Changes to a minibinder against a pyridoxamine 5'-phosphate oxidase domain

The target was the pyridoxamine 5'-phosphate oxidase N-terminal domain-containing protein from Actinomycetes.

Target sequence: MADDTYDPRTLIADSSLGILATIRANGLPQLSPVTTVYDRDADTVLVSMTAGRAKTVNLRRDPRAAVEFTSADGYTWATAEGAVTLTGPGTEPDGPEVDALVEYYRRGAGEHPDWDEYRSVMVSDRRVLMTLHIERVYGEKLR

Starting binder: KIKSLEEALELIKNGEFDDELVSQLIDVHGKLSISEIIKFAKSEMEPKKAKEFIDKVRNYNSGDKNGFLPSSKDRLLQ

Folding the sequences together gives this model.
């Protein structure tokens, strides 16, 4: 039985693994697993990704996206839809693009044991921060 | 915008490629498998450019799961 009092943002806030859907050049969906951080105050979902991944290339061309979340038992799910902005890749380890990735990591995992190494890797890996600005949320809690 | 597979391959052969061209080649003009694309690059391109192009093709399909791992090695291997 579906729980009519369920707020899908509860699962989004409690999750760190989602499936990101982006739009391929041929119009078909592209799906991939991503590590997410929900910012409740901004109502955004944050994801780190490498420049040049299919998802990243798709989002530069078409910013429409969705992220789906499913509970471990499969009976609770949520989808967030909206428009994406992309930050990066940064070329300076102490620059604002890498600062944004540091904040993403800090919010999701806490302090990194070596921030200087982390910052250097964000540059060398050409990492990009995706911010999904949520326009619509839906989902069900079946049990 | 790339209008045909033949146009895409000619640009690639001349070393003229970016992430959008890779996306178009794979998703729009996808008559070639990834292995066939890599074979083309190895046979038709200058070796340094071929490596650069092949790296872009392989990176295009990679995932970004587990971005929270505490060590740089774990995060680099996603």
């Amino acid at each position: 039985m579906a729980d009519d009092t369920y707020d899908p943002r509860t699962l989004i806030a409690d999750s760190s693994l989602g499936i990101l859907a982006t739009i391929r050049a041929n119009g078909l969906p592209q799906l991939s697993p991503v590590t997410t951080v929900y910012d409740r105050d901004a109502d955004t979902v944050l994801v780190s990704m490498t420049a040049g991944r299919a998802k990243t290339v798709n989002l530069r061309r078409d910013p429409r996206a969705a992220v789906e979340f499913t509970s471990a038992d499969g009976y609770t799910w949520a989808t967030a839809e909206g428009a994406v902005t992309l930050t990066g890749p940064g070329t300076e380890p102490d620059g604002p693009e890498v600062d944004a990735l540091v904040e993403y990591y800090r919010r999701g995992a806490g302090e990194h044991p070596d921030w200087d190494e982390y910052r250097s890797v964000m540059v060398s890996d050409r990492r990009v921060l995706m911010t999904l600005h949520i326009e619509r949320v839906y989902g069900e809690k079946l049990r | 915008k790339i209008k045909s597979l033949e146009e895409a391959l000619e640009l690639i052969k001349n070393g003229e490629f970016d992430d959008e061209l890779v996306s178009q080649l794979i998703d729009v003009h996808g008559k070639l498998s990834i292995s066939e694309i890599i074979k083309f690059a190895k046979s038709e391109m200058e070796p340094k450019k071929a490596k650069e192009f092949i790296d872009k093709v392989r990176n295009y399909n990679s995932g970004d799961k587990n971005g929270f791992l505490p060590s740089s090695k774990d995060r680099l291997l996603q």

All structures and binding outcomes below were predicted by computation, and none was measured in an assay.

(1) The K56R/N66H/L69R mutant was predicted to engage the target more strongly than the starting binder and became the baseline. In the binder's long loop, N66 had only grazed target T35, whereas the larger H66 hydrogen-bonded to it and reached target L17. The R69 backbone kept a hydrogen bond to target Y105 and added one to H112. In helix 4, R56 lacked the lysine's close approach to like-charged target R126. Any of the three could have contributed.

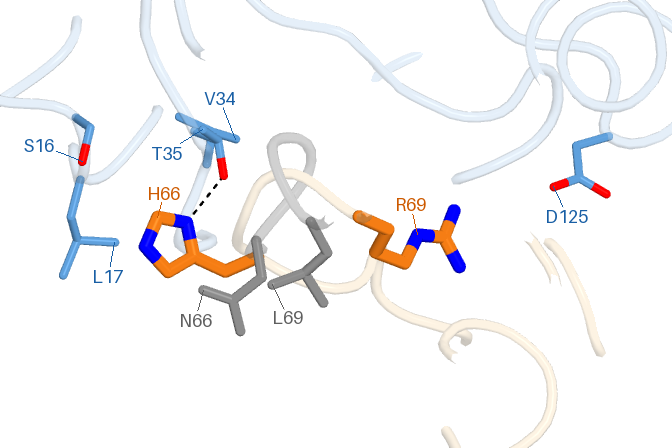
Binder changes L69R and N66H with target L17, V34 and T35, showing old side chains in gray, new ones in orange and target residues in blue. Each close-up shows one of several predicted models, with close polar atoms joined by dashes; the description keeps to bonds found in a majority of the models.

(2) With Y60L/P70M/S72L, predicted recognition was far poorer than in the baseline. No reliable binding mode emerged. Binder Y60, in helix 4, had rested against target A54 and V57, S72 had hydrogen-bonded to target E117, and P70 had brushed target H112. Losing the aromatic ring, the hydroxyl or proline's rigidity could each have been responsible.

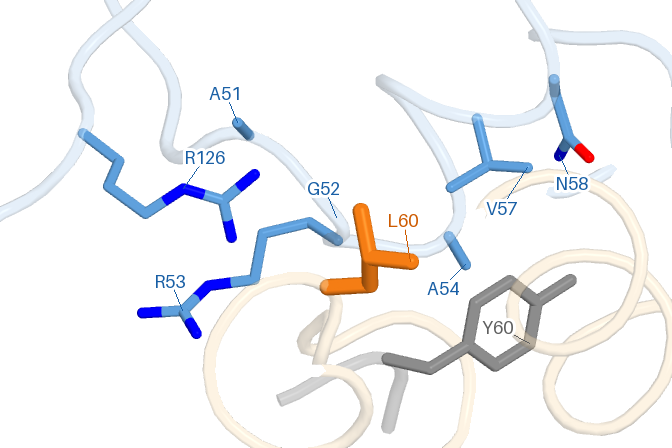
Binder Y60L, overlaid on the earlier pose, near target R53, A54 and V57.

(3) Versus the baseline, D27G/F68I/P70Y was computed to bind far worse. The binder could not be placed with confidence. Its F68 had occupied a largely hydrophobic site formed by target T35, V37, Y104, Y105, G108 and A109, which isoleucine might fill poorly. Glycine also removed the helix 2 salt bridge from binder D27 to target R24, and the loop again lost its proline.

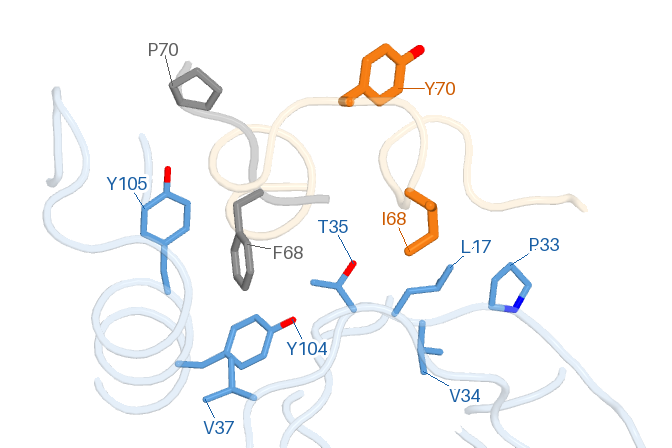
Binder F68I and P70Y, overlaid on the earlier pose, near target T35, V37, Y104 and Y105.

(4) D64S/R69K was judged a loss for predicted binding. Binder loop residue D64 had formed salt bridges with target R53, K55 and R127 and hydrogen bonds with T50. Serine managed only a hydrogen bond to K55, suggesting that this basic cluster needed a negative partner. Binder K69 also lacked the backbone bond to target H112.

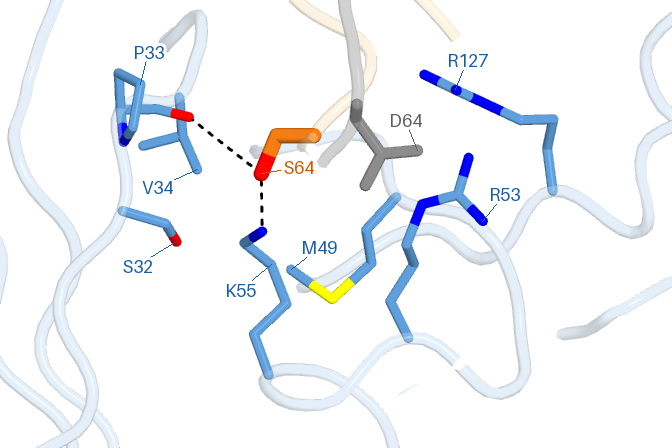
Binder D64S with target R53, K55 and R127.

(5) Predicted affinity following E20I/S23D turned out lower. In binder helix 2, isoleucine gave up the salt bridge from E20 to target R61. D23 replaced serine's hydrogen bond to that arginine with a salt bridge and touched target V57. The charge pair thus moved one helical turn, and the contacts did not clearly explain the decline.

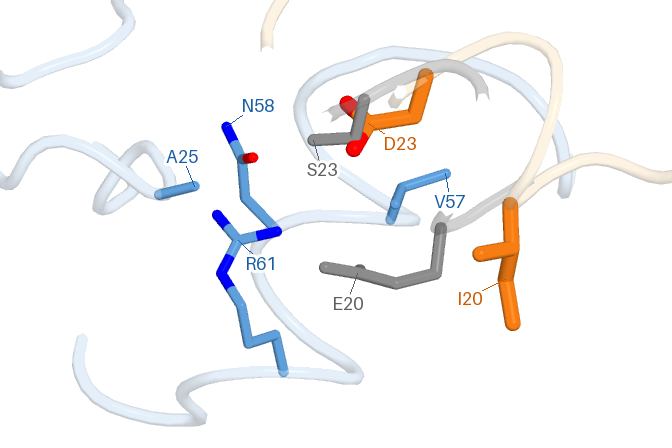
Binder S23D and E20I with target V57, N58 and R61.

(6) The S23T/D64E mutant was predicted to engage the target far less strongly than the baseline. Its placement was too uncertain to assign contacts. Glutamate kept the charge of binder D64 but added a methylene, possibly disturbing the fit among target R53, K55 and R127. Threonine, however, put a β-branched residue into binder helix 2, where S23 had hydrogen-bonded to target R61.

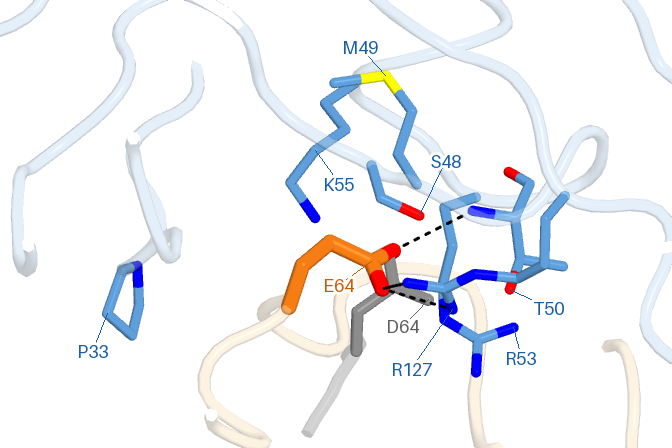
Binder D64E with target T50, R53, K55 and R127.

(7) With P70E/S71L, modelled recognition was poorer than in the baseline. In the binder loop, L71 lay against target H112 and E117, which serine had only skimmed, while E70 remained as peripheral as proline. Hydrogen bonds from binder S62 to target R53 and from binder S72 to target E117 disappeared, perhaps outweighing the added packing.

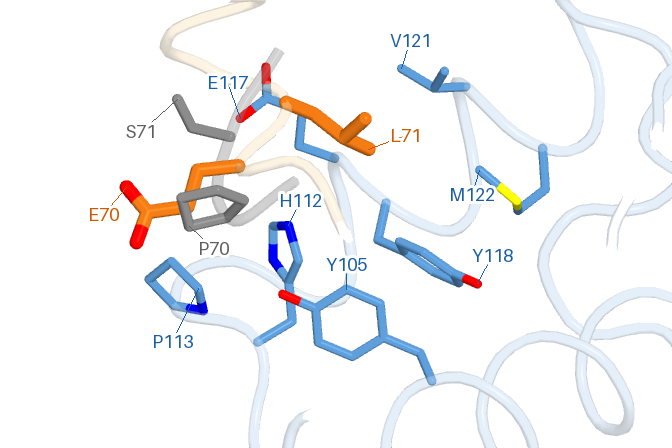
Binder S71L and P70E with target H112 and E117.

(8) Versus the baseline, N59S/K65L was computed to bind better, and both changes were carried forward. Binder K65 had made no lasting contact, but L65 nestled against target P33 and V34 and formed a backbone hydrogen bond to T35. A nonpolar residue plausibly suited this strand better than lysine. In binder helix 4, S59 kept the backbone bond to target R53 but lost asparagine's side-chain bonds to target A51 and R53.

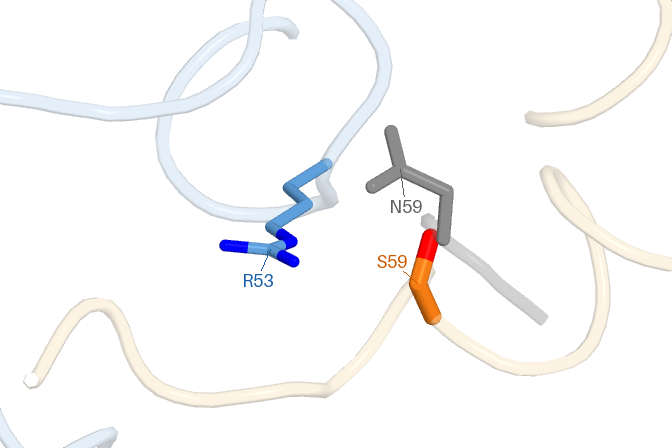
Binder N59S beside target R53, with the old binder overlaid on the new pose.

(9) D64A/L65I/F68A was judged a large loss for predicted binding. The binder adopted a different pose. Its A64 merely grazed target Q30, P33 and K55, with no salt bridges, and neither I65 nor A68 held a contact. The loop's charged, aliphatic and aromatic contacts were lost together, so their shares could not be separated.

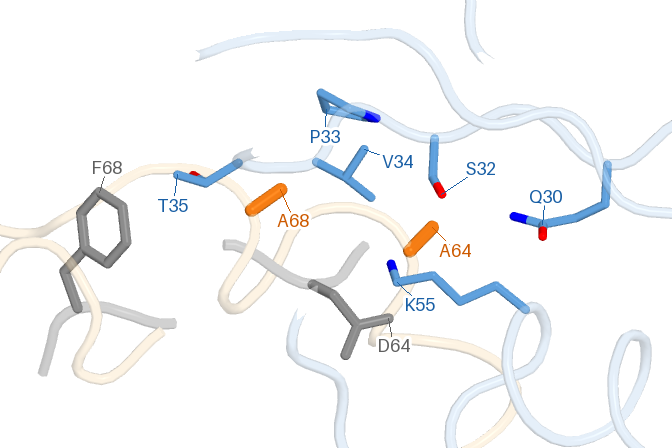
Binder D64A and F68A with target Q30, P33, T35 and K55, with the old binder overlaid on the new pose.

(10) Predicted affinity following R56K/D64P turned out much lower. Binder residue 56 stayed positive and close to target R126. Binder P64, in a shifted pose, touched only target P33, losing aspartate's salt bridges and its backbone bonds to P33 and T35. Lacking both a charge and an amide hydrogen, proline was the likelier cause.

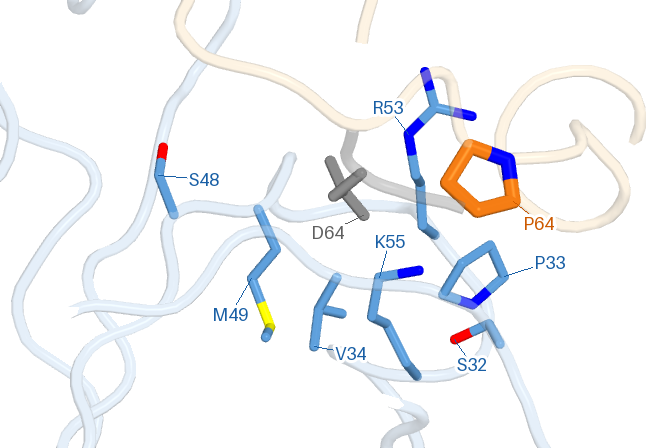
Binder D64P with target P33, R53 and K55.

(11) The R56F/F68Y mutant was predicted to engage the target less strongly than the baseline. Binder F56 met target G52 and removed the like-charge pairing with R126. Binder Y68 left the phenylalanine site for target H112, E117, Y118, V121 and M122, hydrogen-bonding to E117. The original site may not have accommodated a hydroxyl, and several backbone bonds from the loop were also lost.

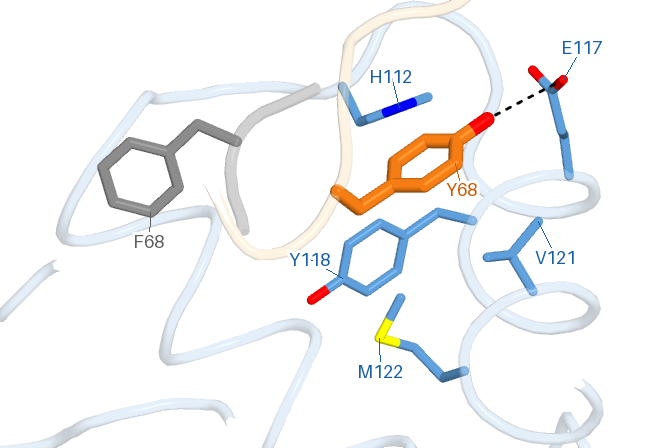
Binder F68Y with target H112, E117, Y118, V121 and M122, with the old binder overlaid on the new pose.

(12) With S59N/R69S, modelled recognition was about equal to that of the baseline, which was retained. Binder N59 made the same backbone bond to target R53 as serine. Binder S69 lost the backbone bond to target Y105, while binder H66 gained bonds to target T35 and S48. Restoring asparagine at no evident cost hinted that K65L had driven the gain in mutant 8, although neither change was tested alone.

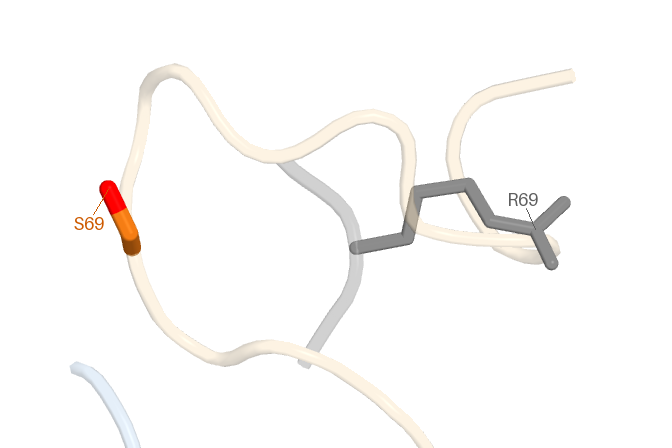
Binder R69S, with the old binder overlaid on the new pose and no target residue near enough to draw.

(13) Versus the baseline, D27N/D64E was computed to bind far worse. Neutral binder N27 lost the salt bridge to target R24. Binder E64 kept the bridges to target R53, K55 and R127 and the backbone bonds, so its contacts did not explain the size of the drop. Both D64E mutants fared very poorly, suggesting that length mattered, but each carried a second change.

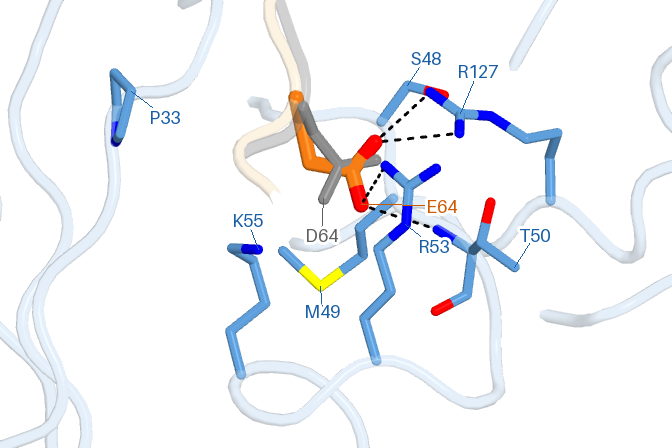
Binder D64E with target P33, T50, R53, K55 and R127.

(14) F40W/N61Y was judged a gain for predicted binding and became the baseline. Binder N61, at the start of the loop, had only brushed target Q30, S32 and A54, whereas tyrosine lay against A54, plausibly covering this small nonpolar residue. Binder position 40, in helix 3, made no persistent contact before or after, so any effect of tryptophan was presumably indirect.

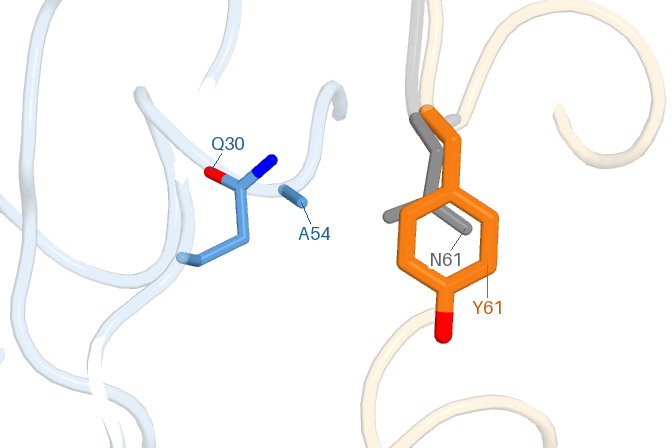
Binder N61Y with target Q30 and A54.

(15) Predicted affinity following D19E/R56E/L77F turned out much lower. Binder E19 kept aspartate's contact with target G52 and salt bridge to R126. Binder E56 ended the like-charge pairing with R126 but formed no bridge, and F77, in helix 5, lost leucine's contact with target E117. These modest differences did not account for so large a decline.

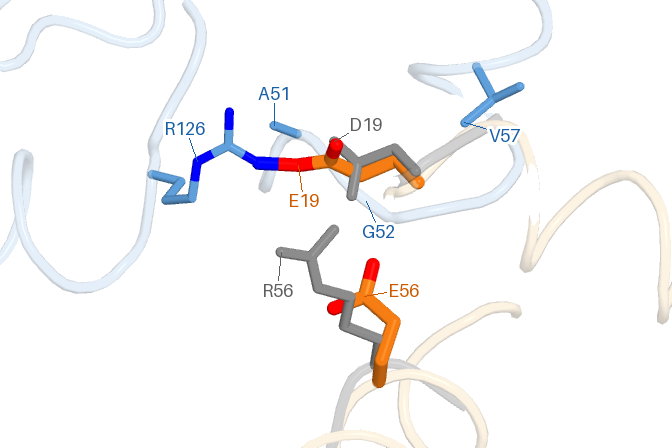
Binder D19E and R56E with target A51, G52 and R126.

(16) The H66N/L77N mutant was predicted to engage the target about as strongly as the baseline, which was retained. Binder N66 lost histidine's contacts with target S48 and R127, and N77 lost leucine's contact with target E117, while binder L65 regained its backbone bond to target T35. Neither replaced side chain appeared essential.

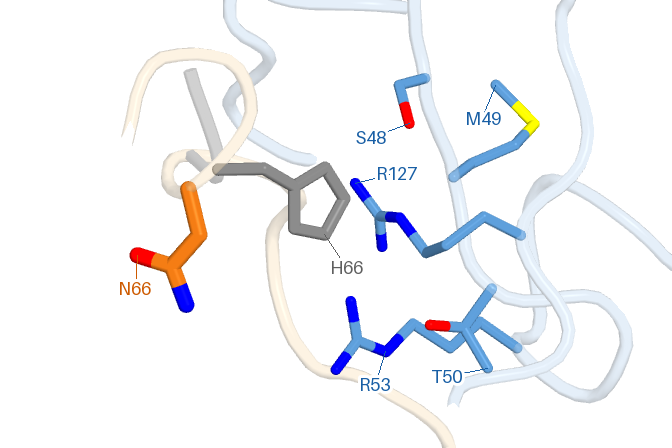
Binder H66N with target S48, T50 and R127.

The best design was mutant 14, carrying F40W, K56R, N59S, N61Y, K65L, N66H and L69R. It was predicted to bind far better than the starting binder, with a confidently modelled interface.

Final binder: KIKSLEEALELIKNGEFDDELVSQLIDVHGKLSISEIIKWAKSEMEPKKAKEFIDRVRSYYSGDLHGFRPSSKDRLLQ

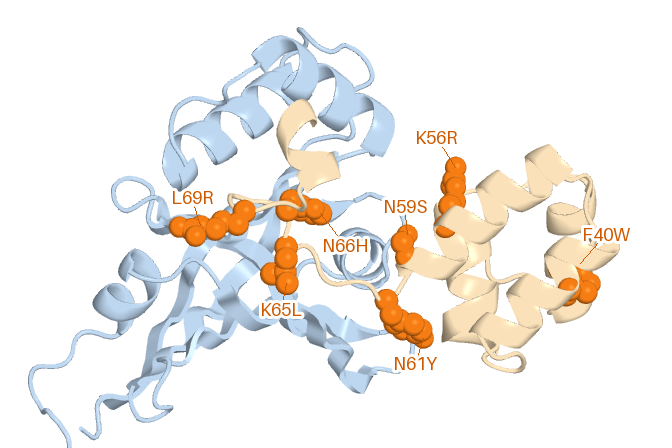
The final complex, with the target in pale blue, the binder in pale orange and side chains that differ from the start as orange spheres.

Overall, the predictions favored a binder loop with two anchors. One was aspartate at 64, facing the basic cluster of target R53, K55 and R127 and pairing its backbone with target P33 and T35. The other was phenylalanine at 68, in the site lined by target V37, Y104 and Y105. They also favored nonpolar cover from binder L65 over target P33 and V34, and from binder Y60 and Y61 around target A54. Acidic binder residues 19 and 27, opposite target R126 and R24, completed the interface, while positions 59, 66, 69 and 77 appeared more tolerant.

The predictions argued against replacing binder D64 or F68, even with glutamate or tyrosine, and against removing the charge of D27 or the proline at 70. Every such mutant fared worse, although all carried other changes, so these preferences remain inferences.